Q: What chemical problem does this site on RsfS, the ribosomal silencing factor from Alphaproteobacteria, pose for an antibody?

A: It mixes oily and aromatic side chains with charged ones, many of them acidic, across strands, loops and a helix. A binder has to cover the nonpolar surface while compensating the polar groups that lose their water.

Q: The target sequence is: MIPPSSTLADRVYAFLDENKALDIVKIDLEGKSAFADAMIVANGTSGRFVKNLADKLKEFFHKNGYTDIHIEGTTTCDWVLVDGHDVIVHLFRPEIRELYNLEKMWSADFKHVSEA

The starting antibody Fv is: VH: QVQLQESGPGLVQPSQSLSITCTVSGFSLLKYLVHWVRQSPGKGLEWLGVIFLFEIANYNAAFISRLSISKDNSKSQVFFKMNSLQTNDTAIYFCVRQSLDTTGLEYWGQGTLVTVSA VL: DVLMTQTPLSLPVSLGDQASISCRSSQTAPEIDGKSLLEWYLQKPGQSPKLLIYKASNRASGVPDRFSGSGSGTDFTLKISRVEAADLGVYYCFQIDYNQHTFGGGTKLEIK

In silico complex, binder last:
Amino acid sequence: MIPPSSTLADRVYAFLDENKALDIVKIDLEGKSAFADAMIVANGTSGRFVKNLADKLKEFFHKNGYTDIHIEGTTTCDWVLVDGHDVIVHLFRPEIRELYNLEKMWSADFKHVSEA
Amino acid sequence: QVQLQESGPGLVQPSQSLSITCTVSGFSLLKYLVHWVRQSPGKGLEWLGVIFLFEIANYNAAFISRLSISKDNSKSQVFFKMNSLQTNDTAIYFCVRQSLDTTGLEYWGQGTLVTVSA
Amino acid sequence: DVLMTQTPLSLPVSLGDQASISCRSSQTAPEIDGKSLLEWYLQKPGQSPKLLIYKASNRASGVPDRFSGSGSGTDFTLKISRVEAADLGVYYCFQIDYNQHTFGGGTKLEIK
């Protein structure tokens, strides 16, 4: 019997969507990283919202048995890294996406994962 | 500890290509952006480009026709290639990690001197 | 095609003096939360540049409060209230624009 698969990355994606993060993209890192399984990229509409997402996500990782979660970028909250080890999460202000033309990252090399 | 180290050829003849490898440690290229900057007596500091979390790069418009930046995330290496060098491309070339807290250029390599001479 | 003009090119001072360095951009700096994406760097002899100020007026970690940045739009100023020997070197402004990032030409802060 094959158990139902619900990867940590899938649970993180669902958590971000439930907490109203925008433009969520899940990227499989097989062959690109020896340590992480996936990267997830999402936007928050304000620095306060990004900070809140990061804090909630840290709590989410803790509830799933992951400790020593590193968060960086919270001084400005323009771009926040939440390093969940197996899953790397980048949270952006939309202005950062525009400033660095980051849409190329997901449209050229990786498919956006649609979520219902 | 965050470290970046550039390795380049030192001396290049005019019209030839320049290749520099930036080896990073203490961080993952999947978590941070790396920029290239050069410094010359005539122009001071010049921003050349940035490689994003994956394989996409943006370039200074003045260099886009002859500059290519790429990386190998699994090897922690960023590659800089510039074609058609001239003597005014003589400079110290740096790779630089961007800070997430400030978006500023906070972690610099020591730089590698490239001299373009006939 | 952003041009960044710094003045003066050289600024001789005595230790303890106030110093003021100007940076003017040919294009309005982009803003996040009303703050211009304009940075100041100090490069001391034999060292890599060090970030002093980001978003026009925010001091980077570890930067003393005698450094202050101000300005918006196209005109920016860095002030040092009491120059110390450790402050000597070349100061650069740096503007973050869409698809283009630009350093100013530099201002050398040196002893009279």

Numbering is sequential along each chain, with antibody residues marked heavy or light. What kind of evidence is there for the mutants?

A: Every structure, and every gain, loss or lack of change, is computed rather than measured. Each mutant is compared with the parent, the best design so far.

Q: What do heavy p.Arg97Ala and light p.Asp97Arg do together?

A: Computed binding goes down sharply. Heavy Arg97 forms a salt bridge with target Glu72 that alanine cannot make, while light position 97 only grazes target Leu99 before and after. The pose shifts: heavy Lys31 pairs with Glu72, and heavy Leu30 loses target Leu29, Met39 and His90. The missing bridge may be responsible, but neither mutation is isolated.

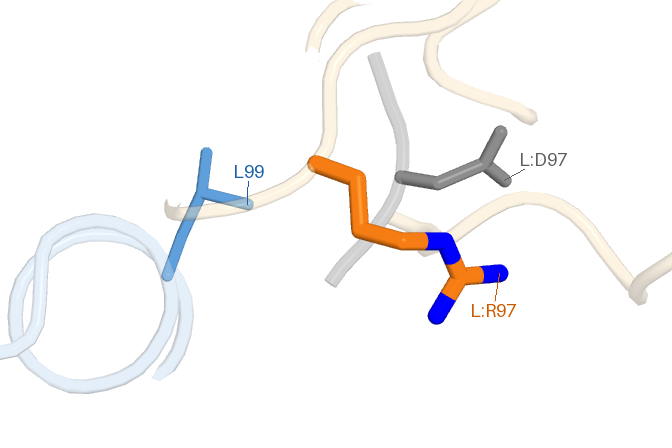
Light p.Asp97Arg beside target Leu99, with the old side chain gray, the new one orange and the target blue. Only one of the repeated predictions is pictured each time, with dashes for its possible hydrogen bonds; some don't hold up in repeat predictions, and the text doesn't count them.

Q: And light p.Leu37Ile with light p.Asp97Phe?

A: The pair is predicted to be tolerated, without benefit, so the parent stays. Isoleucine rests against target Leu99 as leucine does, preserving a nonpolar contact. The phenylalanine finds no stable partner for its ring.

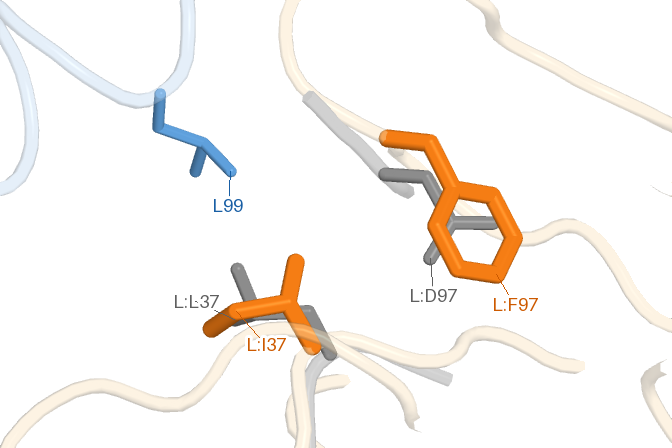
Light p.Leu37Ile and p.Asp97Phe with target Leu99.

Q: What about heavy p.Leu53Asp with heavy p.Leu100Ile?

A: Computed binding holds about level, and neither is kept. Heavy Leu53 lies against target Met39, Trp79, His90 and Met105, whereas aspartate merely brushes Met39. The isoleucine retains heavy Leu100's contacts with target Glu72, Trp79 and Leu81 and adds Gly73. New contacts elsewhere, such as heavy Phe52 with target His90, may offset the loss.

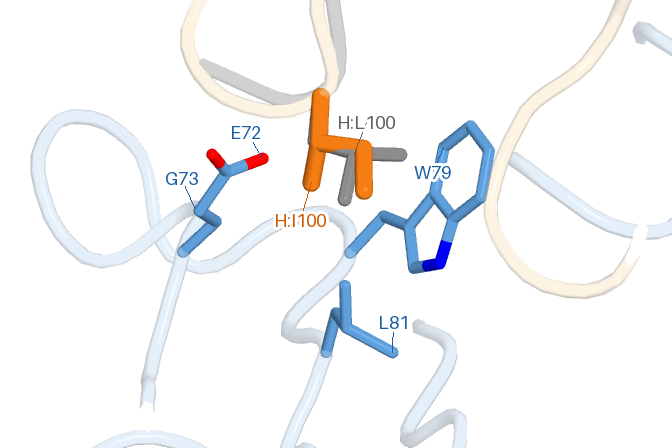
Heavy p.Leu100Ile with target Glu72, Gly73, Trp79 and Leu81.

Q: And heavy p.Leu100Ile alone?

A: That is expected to hurt. This CDR-H3 residue still meets target Trp79 and Leu81 but loses Glu72, and heavy Leu53 comes off Trp79. Branching nearer the backbone may fit these strands less well, though the contacts do not settle why the double mutant escapes the penalty.

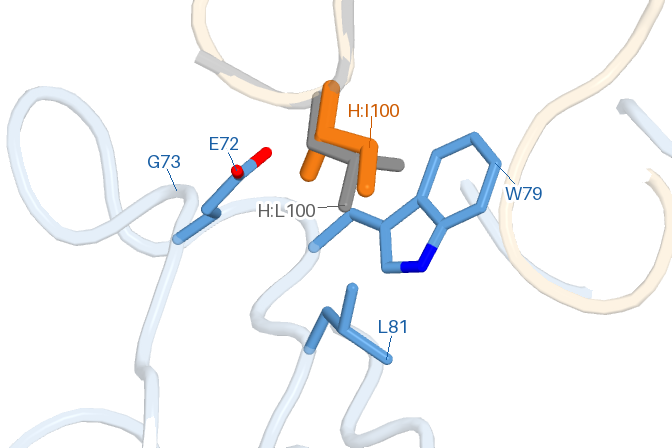
Heavy p.Leu100Ile alone, with target Glu72, Gly73, Trp79 and Leu81.

Q: How does heavy p.Leu30Phe fare?

A: By the model, it is about as likely to bind as the parent, which stays. The ring keeps target Leu29 and Met39 and also reaches the loop residues Lys32 and Ser33, while the backbone hydrogen bond to target His90 survives. Covering more surface brings no evident reward here.

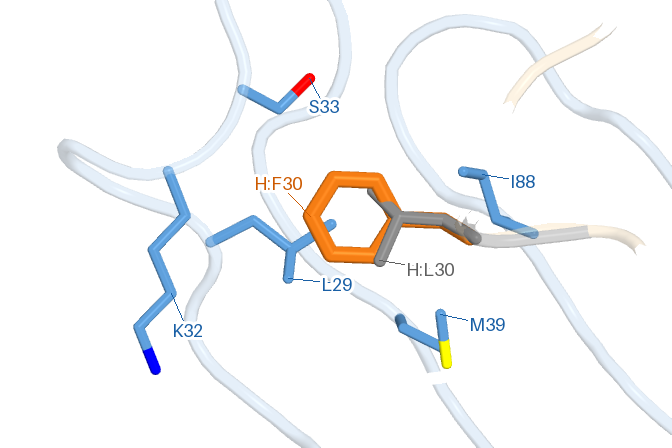
Heavy p.Leu30Phe with target Leu29, Lys32, Ser33, Met39 and Ile88.

Q: What happens with heavy p.Phe52Pro and light p.Tyr98Arg?

A: They are predicted to be neutral together and are not retained. Heavy Phe52 touches target Tyr100, Leu102 and Met105, of which proline keeps only Leu102. The arginine keeps target Leu99, loses Glu98 and hydrogen-bonds to Asn101, but approaches the similarly charged Lys104. New hydrogen bonds from heavy Asn58 to the target's Tyr100 backbone and Asn101 may help balance the losses.

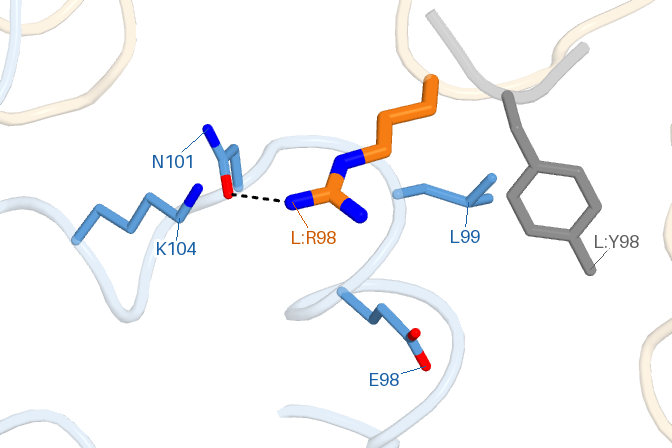
Light p.Tyr98Arg with target Glu98, Leu99, Asn101 and Lys104.

Q: And heavy p.Tyr32Gly?

A: Computed binding hardly moves, so the parent stands. Glycine gives up the tyrosine's hydrogen bond to target Glu72 and its packing against Glu72 and Leu81. That suggests the tyrosine contributes little overall, although a new contact between heavy Phe54 and target Trp106 could mask a cost.

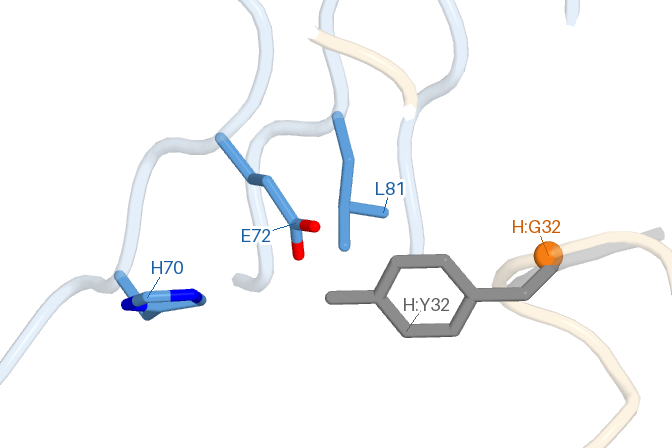
Heavy p.Tyr32Gly with target His70, Glu72 and Leu81.

Q: What does heavy p.Leu100Lys do?

A: It is predicted to be severely damaging. No reliable pose emerges, so the lysine's contacts are unknown. Leucine sits against target Trp79 and Leu81, and burying a charge there is plausibly costly, even with the acidic Glu72 nearby.

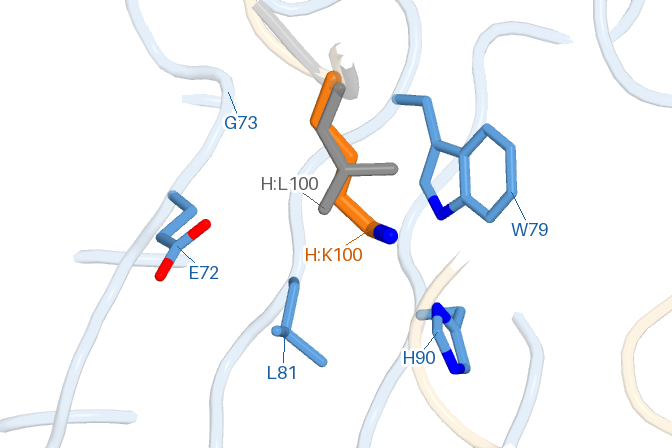
Heavy p.Leu100Lys with target Glu72, Gly73, Trp79, Leu81 and His90.

Q: What about light p.Tyr54Asp, in the framework?

A: This mutant is less likely to bind, by the model. The tyrosine leans on target Thr76, while aspartate makes no lasting contact. Heavy Asp101 also loses its hydrogen bond to the backbone of target Gly73, so the ring may help seat that target loop.

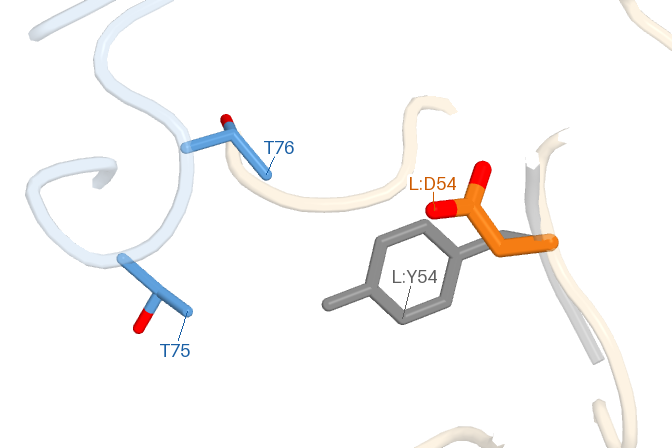
Light p.Tyr54Asp with target Thr75 and Thr76.

Q: And heavy p.Tyr32His?

A: Computed binding goes up, and this becomes the parent. Histidine keeps the hydrogen bond to target Glu72 but sheds the tyrosine's packing. Elsewhere, heavy Leu53 gains target Leu102, heavy Gln98 settles against target Tyr100, and light Asp33 no longer crowds the like charge of target Asp78. Since glycine is neutral here, the benefit may come from trimming bulk while keeping the polar bond.

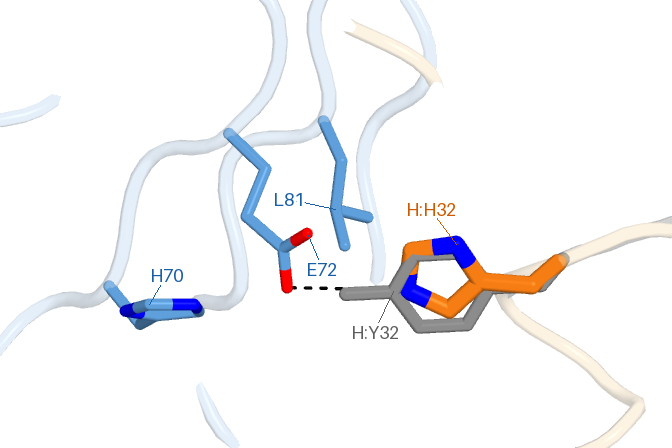
Heavy p.Tyr32His with target His70, Glu72 and Leu81.

Q: On that parent, what does light p.Ile96Ser do?

A: It is expected to hurt, and is dropped. Isoleucine touches Leu99 on the target's helix, and the small, polar serine loses that hydrophobic contact. Heavy Leu33 and Leu53 also lose target Tyr100 and Leu102 respectively, suggesting that this whole stretch loosens.

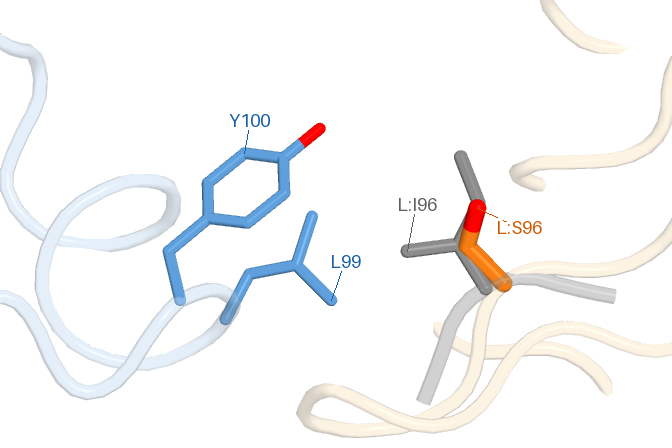
Light p.Ile96Ser with target Leu99 and Tyr100.

Q: How about heavy p.Leu100Phe with light p.Tyr98Gly?

A: The model makes this mutant far less likely to bind. Phenylalanine keeps the leucine's partners and adds target His90, but glycine removes the ring lying along target Glu98 and Leu99. Heavy Leu33 and Gln98 both lose packing against target Tyr100. Either an uncovered helix or crowding by phenylalanine could be responsible.

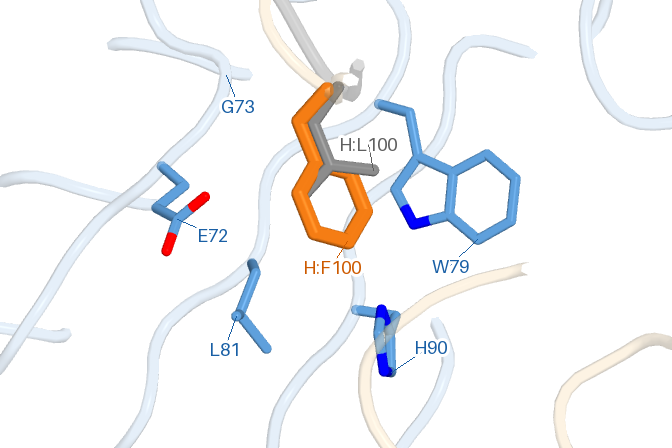
Heavy p.Leu100Phe with target Glu72, Gly73, Trp79, Leu81 and His90.

Q: And heavy p.Lys31Asn with heavy p.Leu100Asn?

A: Computed binding falls steeply. At heavy 31, a salt bridge to target Asp83 becomes a hydrogen bond, and contact with target Ile88 disappears. At heavy 100, asparagine keeps target Glu72 and Trp79 but loses Leu81. Both mutations withdraw hydrocarbon from the strands, and their shares of the damage cannot be separated.

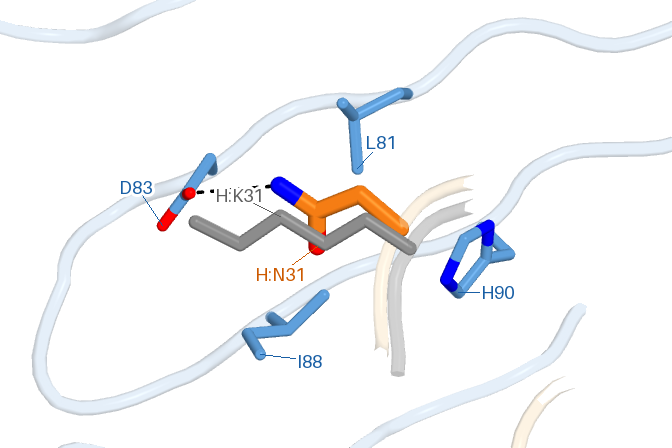
Heavy p.Lys31Asn with target Leu81, Asp83, Ile88 and His90.

Q: What do heavy p.Leu33Ile and heavy p.Asn58Gln do?

A: Together they are predicted to be advantageous, and both enter the parent. Isoleucine meets target Trp79 and Tyr100 just as leucine does. The longer glutamine just reaches target Leu99, where asparagine has no stable contact, and light Ile32 trades target Glu95 for Arg93. These small differences do not clearly explain the gain or assign it to either mutation.

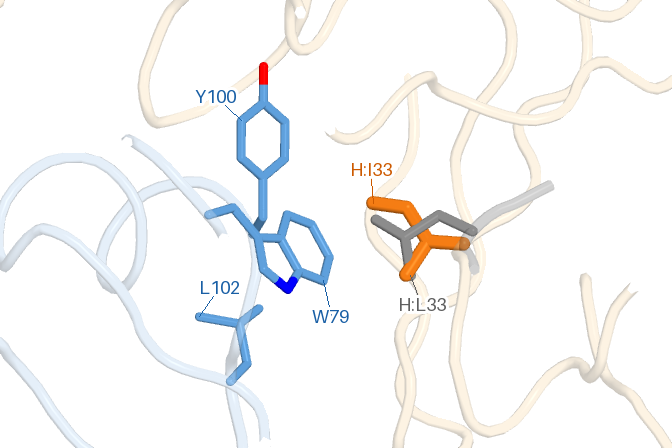
Heavy p.Leu33Ile with target Trp79, Tyr100 and Leu102.

Q: And heavy p.Leu100Pro?

A: It is expected to hurt badly, so leucine stays. Proline keeps only target Glu72, abandoning Trp79 and Leu81, while heavy Ile33 and Gln98 lose packing against target Tyr100. Its ring probably lacks the reach and may also distort CDR-H3.

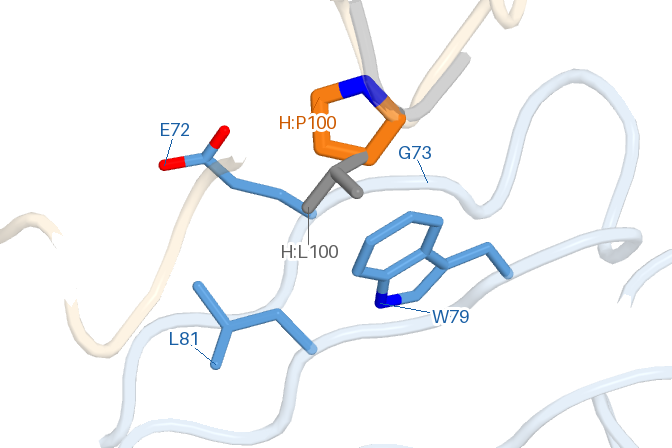
Heavy p.Leu100Pro with target Glu72, Gly73, Trp79 and Leu81.

Q: What about heavy p.Phe52Asn?

A: This mutant is more likely to bind, by the model, and becomes the parent. Phenylalanine rests against target Tyr100 and Leu102. Asparagine keeps Leu102 and hydrogen-bonds to the backbone of target Tyr100 and Asn101, while heavy Gln58 now bonds to the backbone of target Leu99. A compact amide apparently suits the backbone groups at the helix end, which a phenyl ring cannot satisfy.

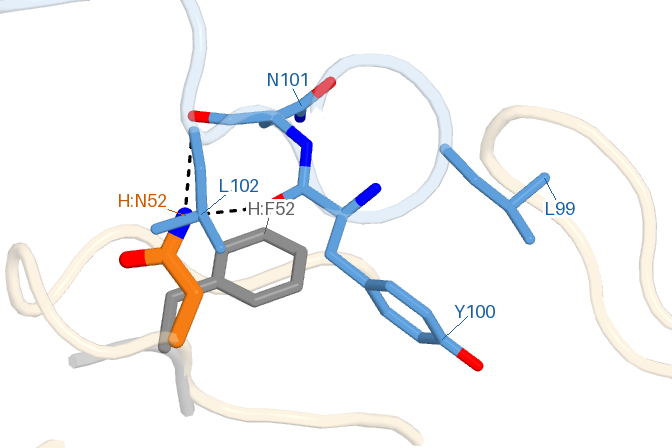
Heavy p.Phe52Asn with target Leu99, Tyr100, Asn101 and Leu102.

Q: Which design comes out best overall?

A: The one carrying heavy p.Tyr32His, p.Leu33Ile, p.Phe52Asn and p.Asn58Gln, with the light chain unchanged. Its computed binding is far above that of the starting design, and its interface is predicted with confidence.

Its sequence is: VH: QVQLQESGPGLVQPSQSLSITCTVSGFSLLKHIVHWVRQSPGKGLEWLGVINLFEIAQYNAAFISRLSISKDNSKSQVFFKMNSLQTNDTAIYFCVRQSLDTTGLEYWGQGTLVTVSA VL: DVLMTQTPLSLPVSLGDQASISCRSSQTAPEIDGKSLLEWYLQKPGQSPKLLIYKASNRASGVPDRFSGSGSGTDFTLKISRVEAADLGVYYCFQIDYNQHTFGGGTKLEIK

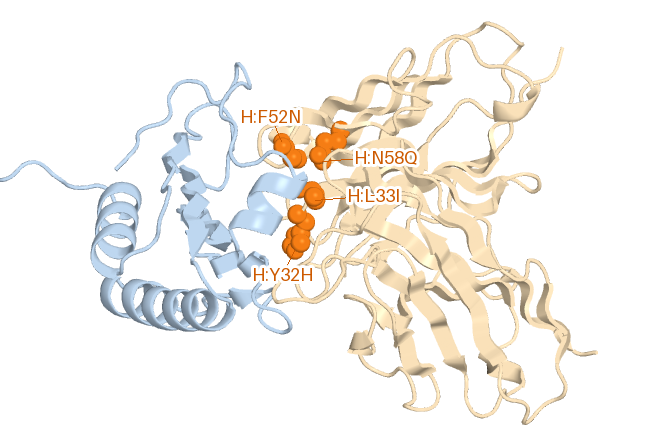
The final complex, with the target pale blue, the binder pale orange and the side chains that differ from the start as orange spheres.

Q: So what does this target want from a binder?

A: On the strands, the predictions favor nonpolar cover edged with polar partners. Heavy Leu100 and Ile33 cover target Trp79, heavy Lys31 pairs with target Asp83, and heavy His32 bonds to target Glu72. Heavy Asp101, never varied, and light Tyr54 hold the target loop from Gly73 to Thr76.

At the helix, they favor hydrophobic contact with target Leu99, as light Ile96 and Tyr98 provide, and amides at heavy 52 and 58 that bond to the target backbone. Extra bulk at heavy 30 earns nothing.

They argue against lysine, proline or isoleucine as single replacements for heavy Leu100, and against small polar residues at light 54 and 96. Removing the positive charge at heavy 31 or 97, or the side chain at light 98, also looks risky, though that evidence comes only from double mutants.